# Side-chain changes in a minibinder against a rolling circle replication-associated protein

The starting design was a 69-residue minibinder modelled against a bacterial rolling circle replication-associated protein. The structures and outcomes described here were all computed rather than measured, and real binding may differ.

Target sequence: MKLQEIRERTNYTYPLVASSKDVLCSWLSGQSAQYPYALTLTLKQTVQTNTALGSVNRSLKREDCIRIARRFQQKLNRQVFGKRAAESYGKGLRYMVVLEGERSDKRLHLHMAIGAVPRHIKPNVVVARIAAAKQLIVEIDTQYKVDIADSGWLEYIAKEATRNDTDNVLWELCN

Starting binder sequence: MFEKLIRMFFRLRKKLSKKSGVPNFPKKLKALKKLIKNYPFKFSDSQKSMLEFLLENLEVSYPEVIKER

Modelled complex:
Amino acid sequence: MKLQEIRERTNYTYPLVASSKDVLCSWLSGQSAQYPYALTLTLKQTVQTNTALGSVNRSLKREDCIRIARRFQQKLNRQVFGKRAAESYGKGLRYMVVLEGERSDKRLHLHMAIGAVPRHIKPNVVVARIAAAKQLIVEIDTQYKVDIADSGWLEYIAKEATRNDTDNVLWELCN
Amino acid sequence: MFEKLIRMFFRLRKKLSKKSGVPNFPKKLKALKKLIKNYPFKFSDSQKSMLEFLLENLEVSYPEVIKER
């Protein structure tokens, strides 16, 4: 029987490829020790913008969330490593960043898995540095949550990241 | 560059799950390997880990589709 005849007589389909969620979850599960801290930041729903007629409020867009998250990363890196190391020598923490709420009426949230913390810095100090960095960013609301991440937290991040075919991950901010 | 490569990997994976497949997939895969190899200094260790993992995932999943078993 020729190959062409087989294709015509069978419902030939390509092999199942693991979903984007499965691939991301699999990778993150292998990286759990690399991201010991979990952070959820609630974002304010509007940002002031200036027009020719004065200041107005507008809704946050994805680009705003990326800018806010990048500023938070810069502030947190400075809080952890100090000004010289962070700003002159490029020292920084490791991040995975997911944006939640982009396609719903829910509040916008930034979920971050954070690692590469120097071993001499105790967890309570890291939590304090996160709080200090958060307070420097006016677009971040008062509500936030910091946990010592485990595999369940990374599965949650992976689940949220794949709700819309990984579009929720802010890949430019993941390192 | 990292974001663009990640989006490309996931776009290719989505197309592989469809009957239309991916035209010239072995050539595209070879080009992706070369691109990642030629720009090693642009990626952090975790970024490299993710890209390599996605590449292996595509290689394992895809060759069986193209070879016509």
């Amino acid at each position: 029987m020729k190959l062409q005849e087989i294709r015509e007589r069978t419902n030939y389909t390509y092999p199942l490829v693991a979903s984007s969620k499965d691939v991301l979850c699999s990778w993150l599960s292998g990286q759990s020790a690399q991201y010991p801290y979990a952070l959820t930041l609630t974002l304010k729903q509007t940002v002031q913008t200036n027009t020719a007629l004065g200041s107005v409020n507008r809704s946050l867009k994805r680009e705003d969330c990326i800018r806010i998250a990048r500023r938070f990363q810069q502030k947190l890196n400075r809080q952890v490593f100090g000004k010289r190391a962070a700003e002159s020598y490029g020292k920084g923490l490791r991040y995975m960043v997911v944006l939640e709420g982009e396609r719903s009426d829910k509040r916008l949230h930034l979920h971050m898995a954070i690692g590469a913390v120097p071993r001499h810095i105790k967890p309570n100090v890291v939590v304090a540095r996160i709080a200090a960095a958060k307070q420097l960013i006016v677009e971040i609301d008062t509500q936030y949550k910091v946990d010592i991440a485990d595999s369940g937290w990374l599965e949650y991040i992976a689940k949220e990241a794949t709700r819309n075919d990984t579009d929720n991950v802010l890949w430019e901010l993941c390192n | 560059m990292f974001e663009k490569l990640i989006r490309m990997f996931f776009r290719l994976r989505k197309k592989l799950s469809k009957k239309s497949g991916v035209p010239n997939f072995p050539k595209k895969l070879k080009a992706l390997k070369k691109l990642i190899k030629n720009y090693p200094f642009k990626f952090s260790d975790s970024q490299k880990s993710m890209l390599e993992f996605l590449l292996e995932n595509l290689e394992v999943s895809y060759p069986e589709v193209i070879k016509e078993r």

The binder met the target mainly through its first and third helices. On helix 1, F2, E3 and I6 lay against target W171, while R7 formed a salt bridge with target D167. On helix 3, M50 touched target W27 and W171, and F53 covered target V23, S26 and W27. Binder S44, S46 and Q47 met the target's C-terminal end.

## 1. L29A/M50F

Binder L29, on helix 2, had no stable contact with the target, whereas M50 lay against target W27 and W171. Together the mutations were predicted to be tolerated, and the starting design remained the running best. A29 stayed off the interface, and F50 additionally reached target L24. The pose shifted, however, and binder I6 lost target W171, so gains and losses may have cancelled.

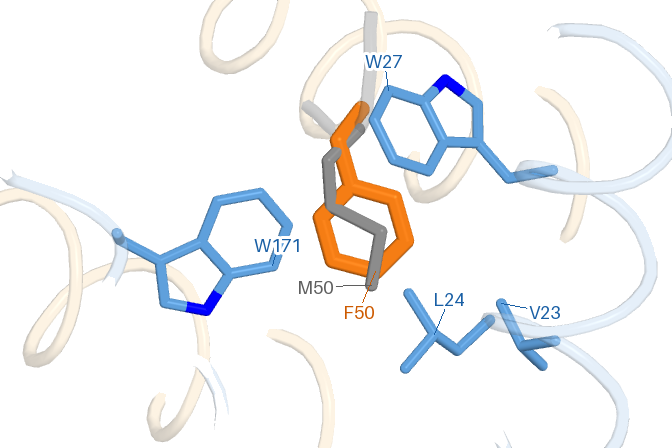
M50F near target V23, L24, W27 and W171, with the old binder laid onto the new pose (old side chain gray, new orange, target residues blue). Each close-up shows one of several predicted models, with close polar atoms joined by dashes; some don't hold up in repeat predictions, and the text doesn't count them.

## 2. R13Y/L54M

On binder helix 1, R13 hydrogen-bonded to the backbone of target A18 and S19 and touched V23, which binder L54 only grazed. This candidate ranked about level with the running best and was not kept. In a shifted pose, Y13 and M54 both rested on target V23, but the backbone hydrogen bonds were gone. Added nonpolar contact perhaps just offset their loss.

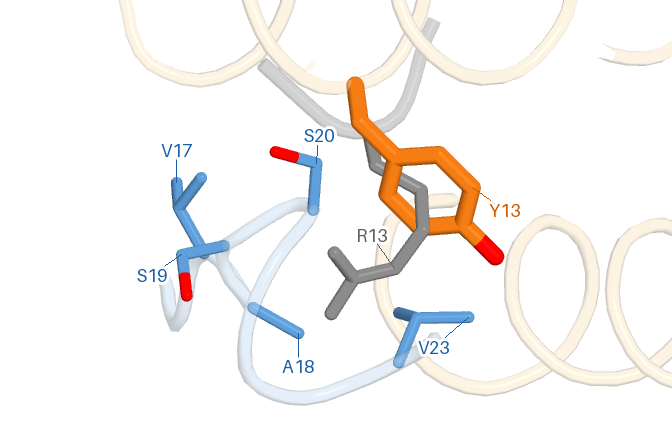
R13Y beside target V17, A18, S19, S20 and V23.

## 3. F2N/F10D

Both positions lay on binder helix 1, F2 against target W171 and F10 against target S20 and T166. Predicted binding was weaker, and no reliable pose emerged. Small polar side chains probably could not cover the surface that the rings had, and an aspartate may also have been unwelcome near target D165.

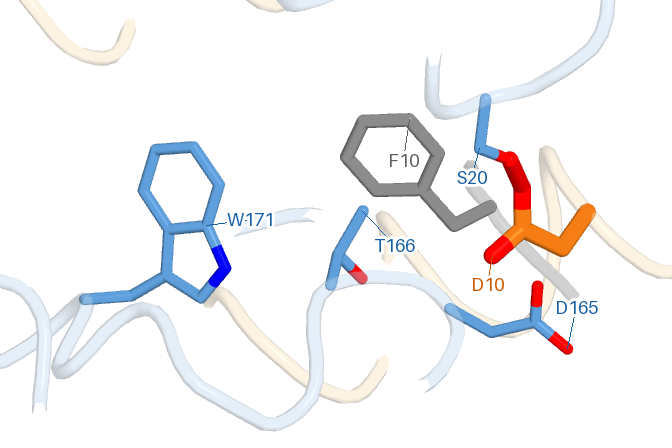
F10D with target S20, D165, T166 and W171.

## 4. R7Y/F10Y/S46L

Binder R7 paired with target D167 but also sat near the like-charged target R62. Binder F10 touched target S20 and T166, and binder S46 met target R94 and hydrogen-bonded to the N175 backbone. The combination ranked worse. Its placement was too uncertain to assign contacts, and although removing the salt bridge was a plausible cost, no single mutation could be blamed.

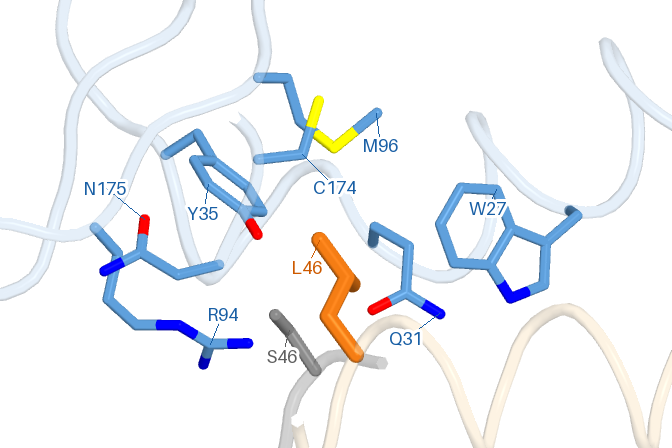
S46L among target W27, Q31, Y35, R94, M96, C174 and N175.

## 5. K19F/S46H/S61M

Binder K19, in a loop, had no lasting target contact. On helix 3, S46 met target R94 and N175, and S61 brushed target V17. The ranking hardly moved, and the running best stood. The candidate lacked a dependable pose, so this was weak evidence that the larger side chains fitted.

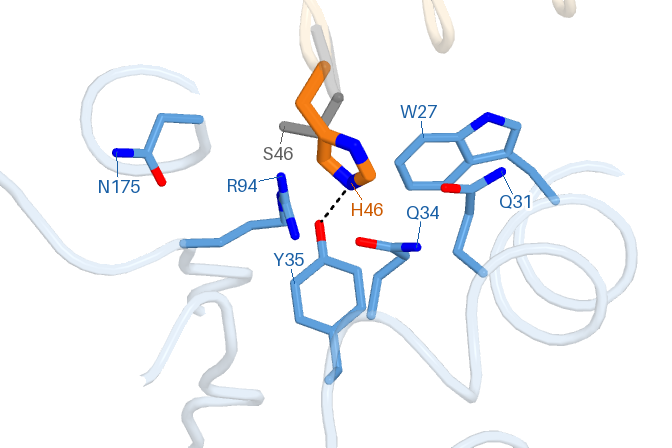
S46H near target W27, Q31, Q34, Y35, R94 and N175.

## 6. K14R/M50P/V65F

Binder K14 only just reached target D165, M50 contacted target W27 and W171, and V65 rested on target Y14. These mutations were predicted to be damaging, and the binder could not be placed with confidence. Proline was the natural suspect, since it lacks the backbone amide hydrogen that a helix needs, but it was not tested alone.

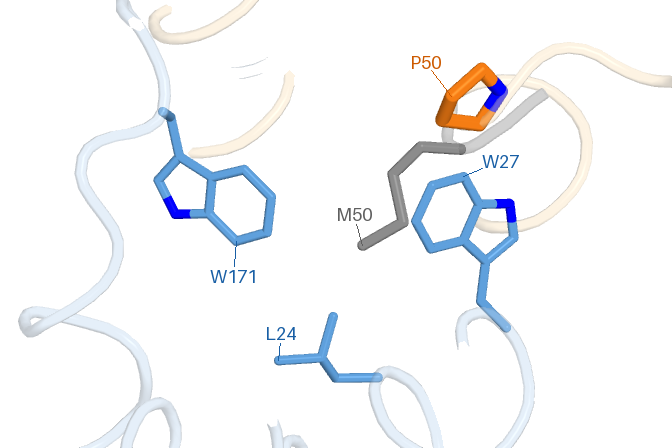
M50P with target L24, W27 and W171, the variant laid onto the earlier design's pose.

## 7. I6K

Binder I6, on helix 1, lay against target W171. Lysine in its place ranked worse and gave no trustworthy pose. As the only mutation, it accounted for the decline, probably because a flexible, charged chain covered the indole ring less well than a compact hydrophobic one.

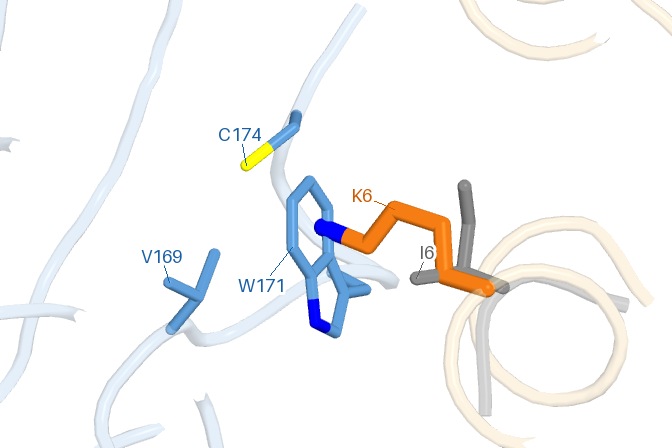
I6K near target V169, W171 and C174, the variant laid onto the earlier design's pose.

## 8. Q47N/E68W

Binder Q47 hydrogen-bonded to the backbone of target C174 and touched N175, while E68, near the binder's end, had no regular contact. Predicted binding was essentially unchanged, and neither mutation was retained. The shorter N47 scarcely reached those target residues, and W68 found no partner. The hydrogen bond from Q47 therefore seemed dispensable in this design.

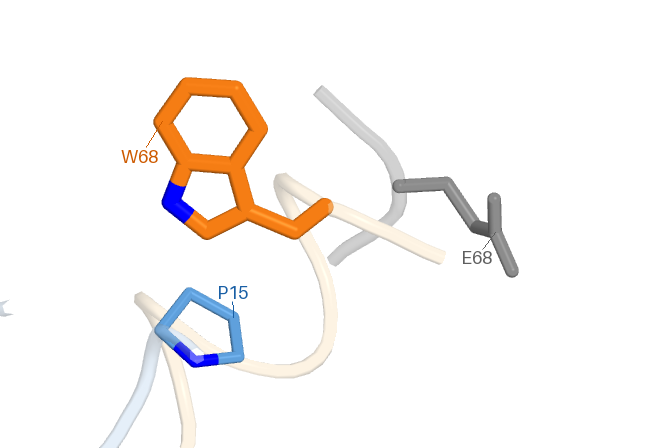
E68W and target P15, with the old binder laid onto the new pose.

## 9. M50F/N57W/E64F

All three positions lay along binder helix 3. M50 contacted target W27 and W171, N57 grazed target V23, and E64 lightly touched target Y12 and P15. The candidate ranked better and became the running best.

F50 added target L24 to its tryptophan contacts, W57 settled on target V23, and F64 reached target I6 and L16. The pose shifted, and the losses included binder I6's contact with target W171. Aromatic rings along one helical face probably suited this largely nonpolar surface. M50F had brought no gain alongside L29A, which suggested that the other mutations contributed.

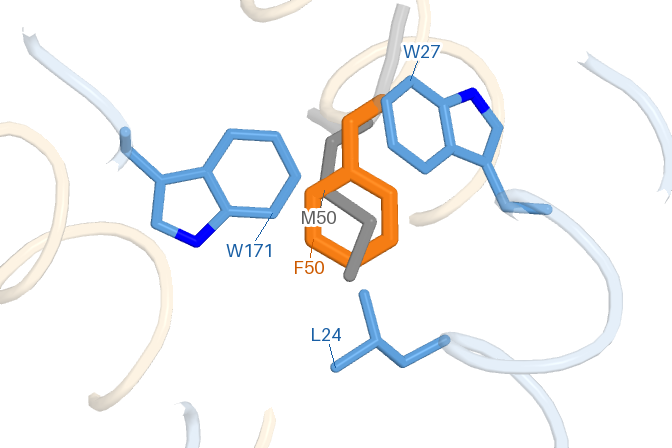
M50F against target L24, W27 and W171, with the old binder laid onto the new pose.

## 10. Q47K/F53K

In the new running best, binder Q47 made only glancing contact with target W171 and E172, whereas F53 spanned target Y14, V23, S26 and W27. Predicted binding was far weaker, with no credible pose. Replacing a central ring with a charge that would be costly to bury was the likelier cause, although Q47K may have contributed.

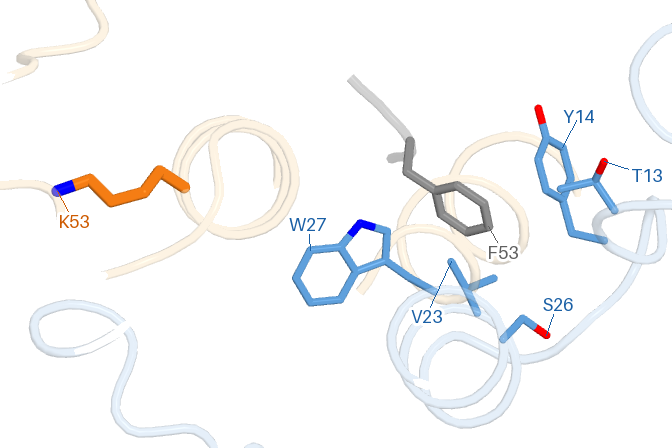
F53K among target T13, Y14, V23, S26 and W27, the variant laid onto the earlier design's pose.

## 11. W57A/V60K

Further along binder helix 3, W57 rested on target V23 and V60 on target L16. The pair was predicted to be damaging and left the pose uncertain. Alanine removed a broad ring and lysine put a charge near a leucine, so either could have disturbed the hydrophobic contact.

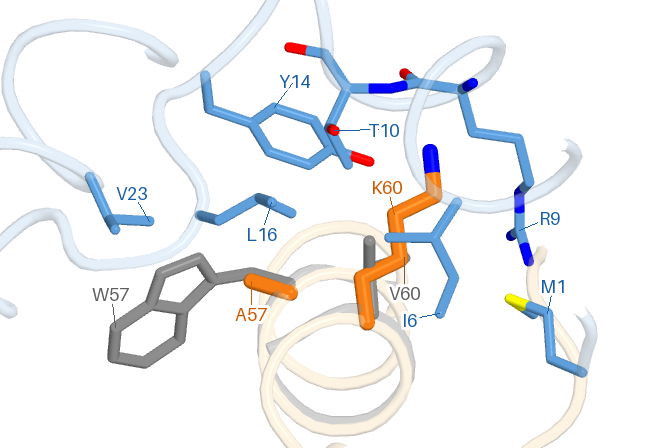
W57A/V60K with target M1, I6, R9, T10, Y14, L16 and V23, the variant laid onto the earlier design's pose.

## 12. F10Y/S46I

Binder F10 touched target S20. Binder S46 lay against target W27 and N175, with hydrogen bonds to Y35 and the N175 backbone. This pair was predicted to be advantageous and was carried forward.

Y10 kept the contact with target S20, I46 fitted against target W27, C174 and N175, and binder I6 regained target W171. Nonpolar contact at position 46 may have outweighed the lost hydrogen bonds. The similar F10Y/S46L had ranked worse with R7Y in the starting design, so any benefit probably depended on side-chain shape or on the surrounding sequence.

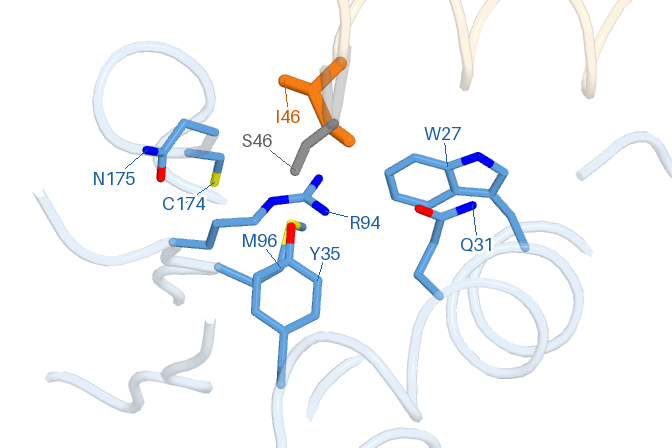
S46I among target W27, Q31, Y35, R94, M96, C174 and N175.

## 13. A31G

Binder A31, on helix 2, made no consistent contact with the target. Glycine was predicted to be tolerated but was not adopted. It too stayed clear of the target, and its lower helix propensity had no evident effect.

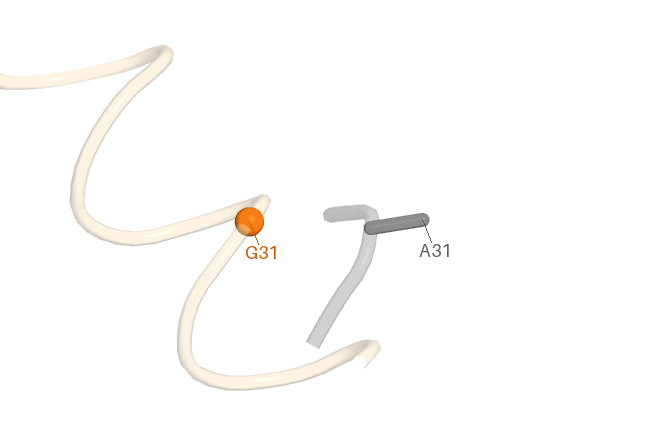
A31G, with no target residue close enough to be drawn.

## 14. S49I/S61V

On binder helix 3, S49 hydrogen-bonded to target W27, and S61 skimmed target L16. The candidate ranked far worse and adopted a different pose. I49 now lay against target L24, W27 and W171, the site previously held by binder F50, while V61 had no stable contact. Losing a polar anchor and adding a competing hydrophobic group may have displaced the helix.

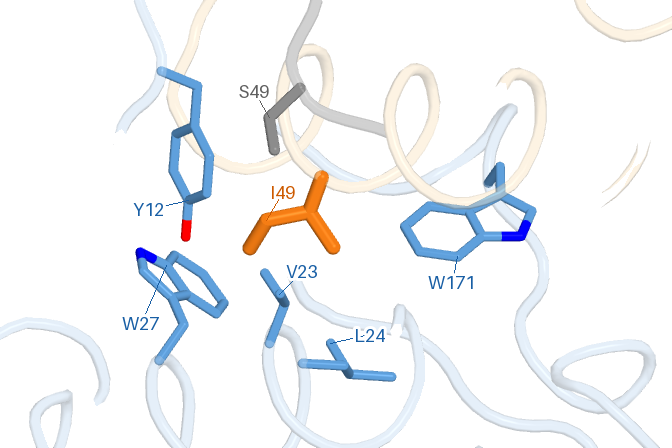
S49I with target Y12, V23, L24, W27 and W171, the old binder laid onto the new pose.

## 15. S49D/F64R

Binder S49 hydrogen-bonded to target W27, and binder F64 rested on target L16. Predicted binding was stronger, making this candidate the running best.

D49 hydrogen-bonded to target W27 and Q31, touched target L3, and formed a salt bridge and a backbone hydrogen bond with target R7. R64 still lay on target L16, presumably through its aliphatic stem, and binder R13 and W57 gained contact with target A18. A carboxylate plausibly suited the hydrogen-bond donors around position 49, though its effect was not separated from that of F64R.

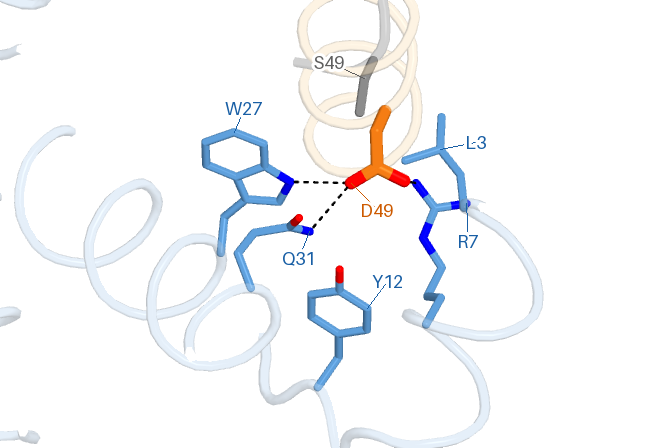
S49D beside target L3, R7, Y12, W27 and Q31.

## 16. E3Y/I6K/W57A

Binder E3 and I6 both touched target W171. Binder W57 by now covered target Y14, P15, A18 and V23 and hydrogen-bonded to the P15 backbone. The three mutations were predicted to be severely damaging.

Y3 stayed on target W171 and hydrogen-bonded to E172, while K6 left W171 for a salt bridge with target D167. A57 retained only target Y14, and binder R13 lost its hydrogen bond to the target L16 backbone. The new polar pairs apparently could not repay the lost nonpolar contact, consistent with the earlier candidates carrying I6K or W57A.

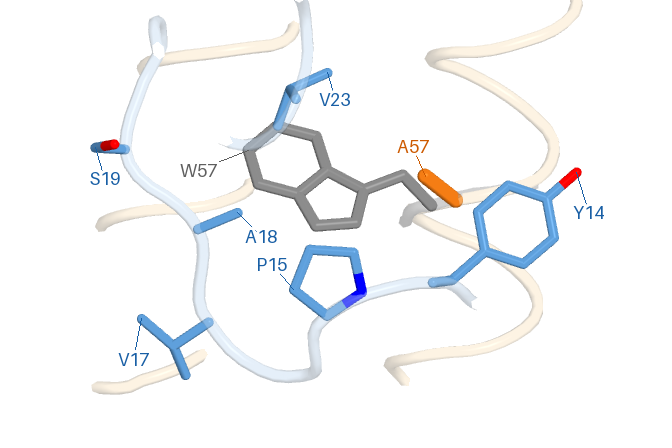
W57A near target Y14, P15, V17, A18, S19 and V23.

## 17. L35Q/P40S

Neither binder L35, on helix 2, nor P40, in the following loop, held any steady contact with the target. The candidate ranked worse. Both new residues stayed off the interface, and binder Q47 even gained contact with target W171, so the contacts did not explain the decline. A less stable binder fold was one possibility.

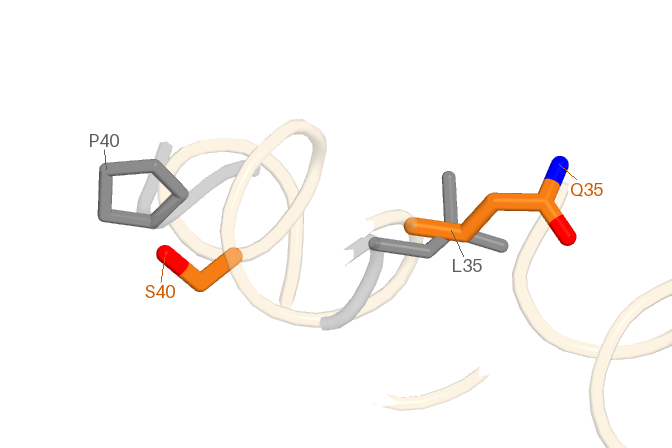
L35Q/P40S, with the old binder laid onto the new pose and no target residue close enough to be drawn.

## 18. F9L

Binder F9 lay on helix 1 without any persistent target contact. Leucine ranked better and was kept. L9 did not engage the target either, but binder K14 gained a salt bridge with target D165, and binder F53 exchanged target Y12 for T13. The benefit was presumably indirect, perhaps through a small adjustment of the binder's helices.

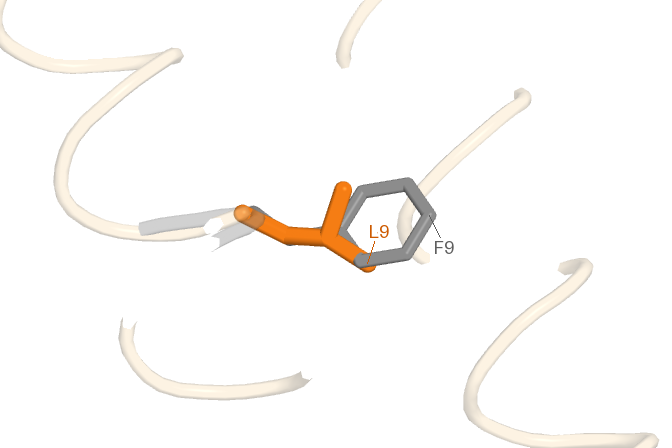
F9L, with no target residue close enough to be drawn.

## The final design and what the target favored

The best design overall carried F9L/F10Y/S46I/S49D/M50F/N57W/E64R. It ranked far better than the start, and its interface was predicted with confidence.

Final binder sequence: MFEKLIRMLYRLRKKLSKKSGVPNFPKKLKALKKLIKNYPFKFSDIQKDFLEFLLEWLEVSYPRVIKER

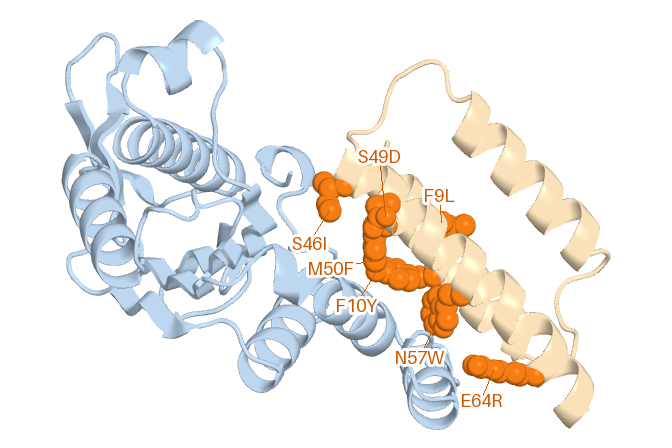
The whole final complex, with the target pale blue, the binder pale orange and the side chains that differ from the start as orange spheres.

The predictions favored a hydrophobic, largely aromatic face on binder helix 3. F50 met target L24, W27 and W171, F53 spanned target T13, Y14, V23, S26 and W27, and W57 covered target V23 and the loop around P15. Binder I46 extended this face to target C174 and N175. On helix 1, F2 and I6 supplied nonpolar cover for target W171, and an aromatic residue at position 10 lay on target S20.

Polar side chains were favored where they had partners. Binder D49 hydrogen-bonded to target W27 and Q31, although its salt bridge with target R7 was not evident in the final model. Binder R13 reached the target L16 backbone, and binder K14 paired with target D165.

The predictions argued most directly against lysine at binder position 6. With less certainty, because the mutations came in groups, they also disfavored small polar residues at 2 and 10, isoleucine at 49, proline at 50, lysine at 53 or 60, and alanine at 57. Binder positions that never touched the target, such as 9, 35 and 40, could still alter predicted binding and were not free to vary.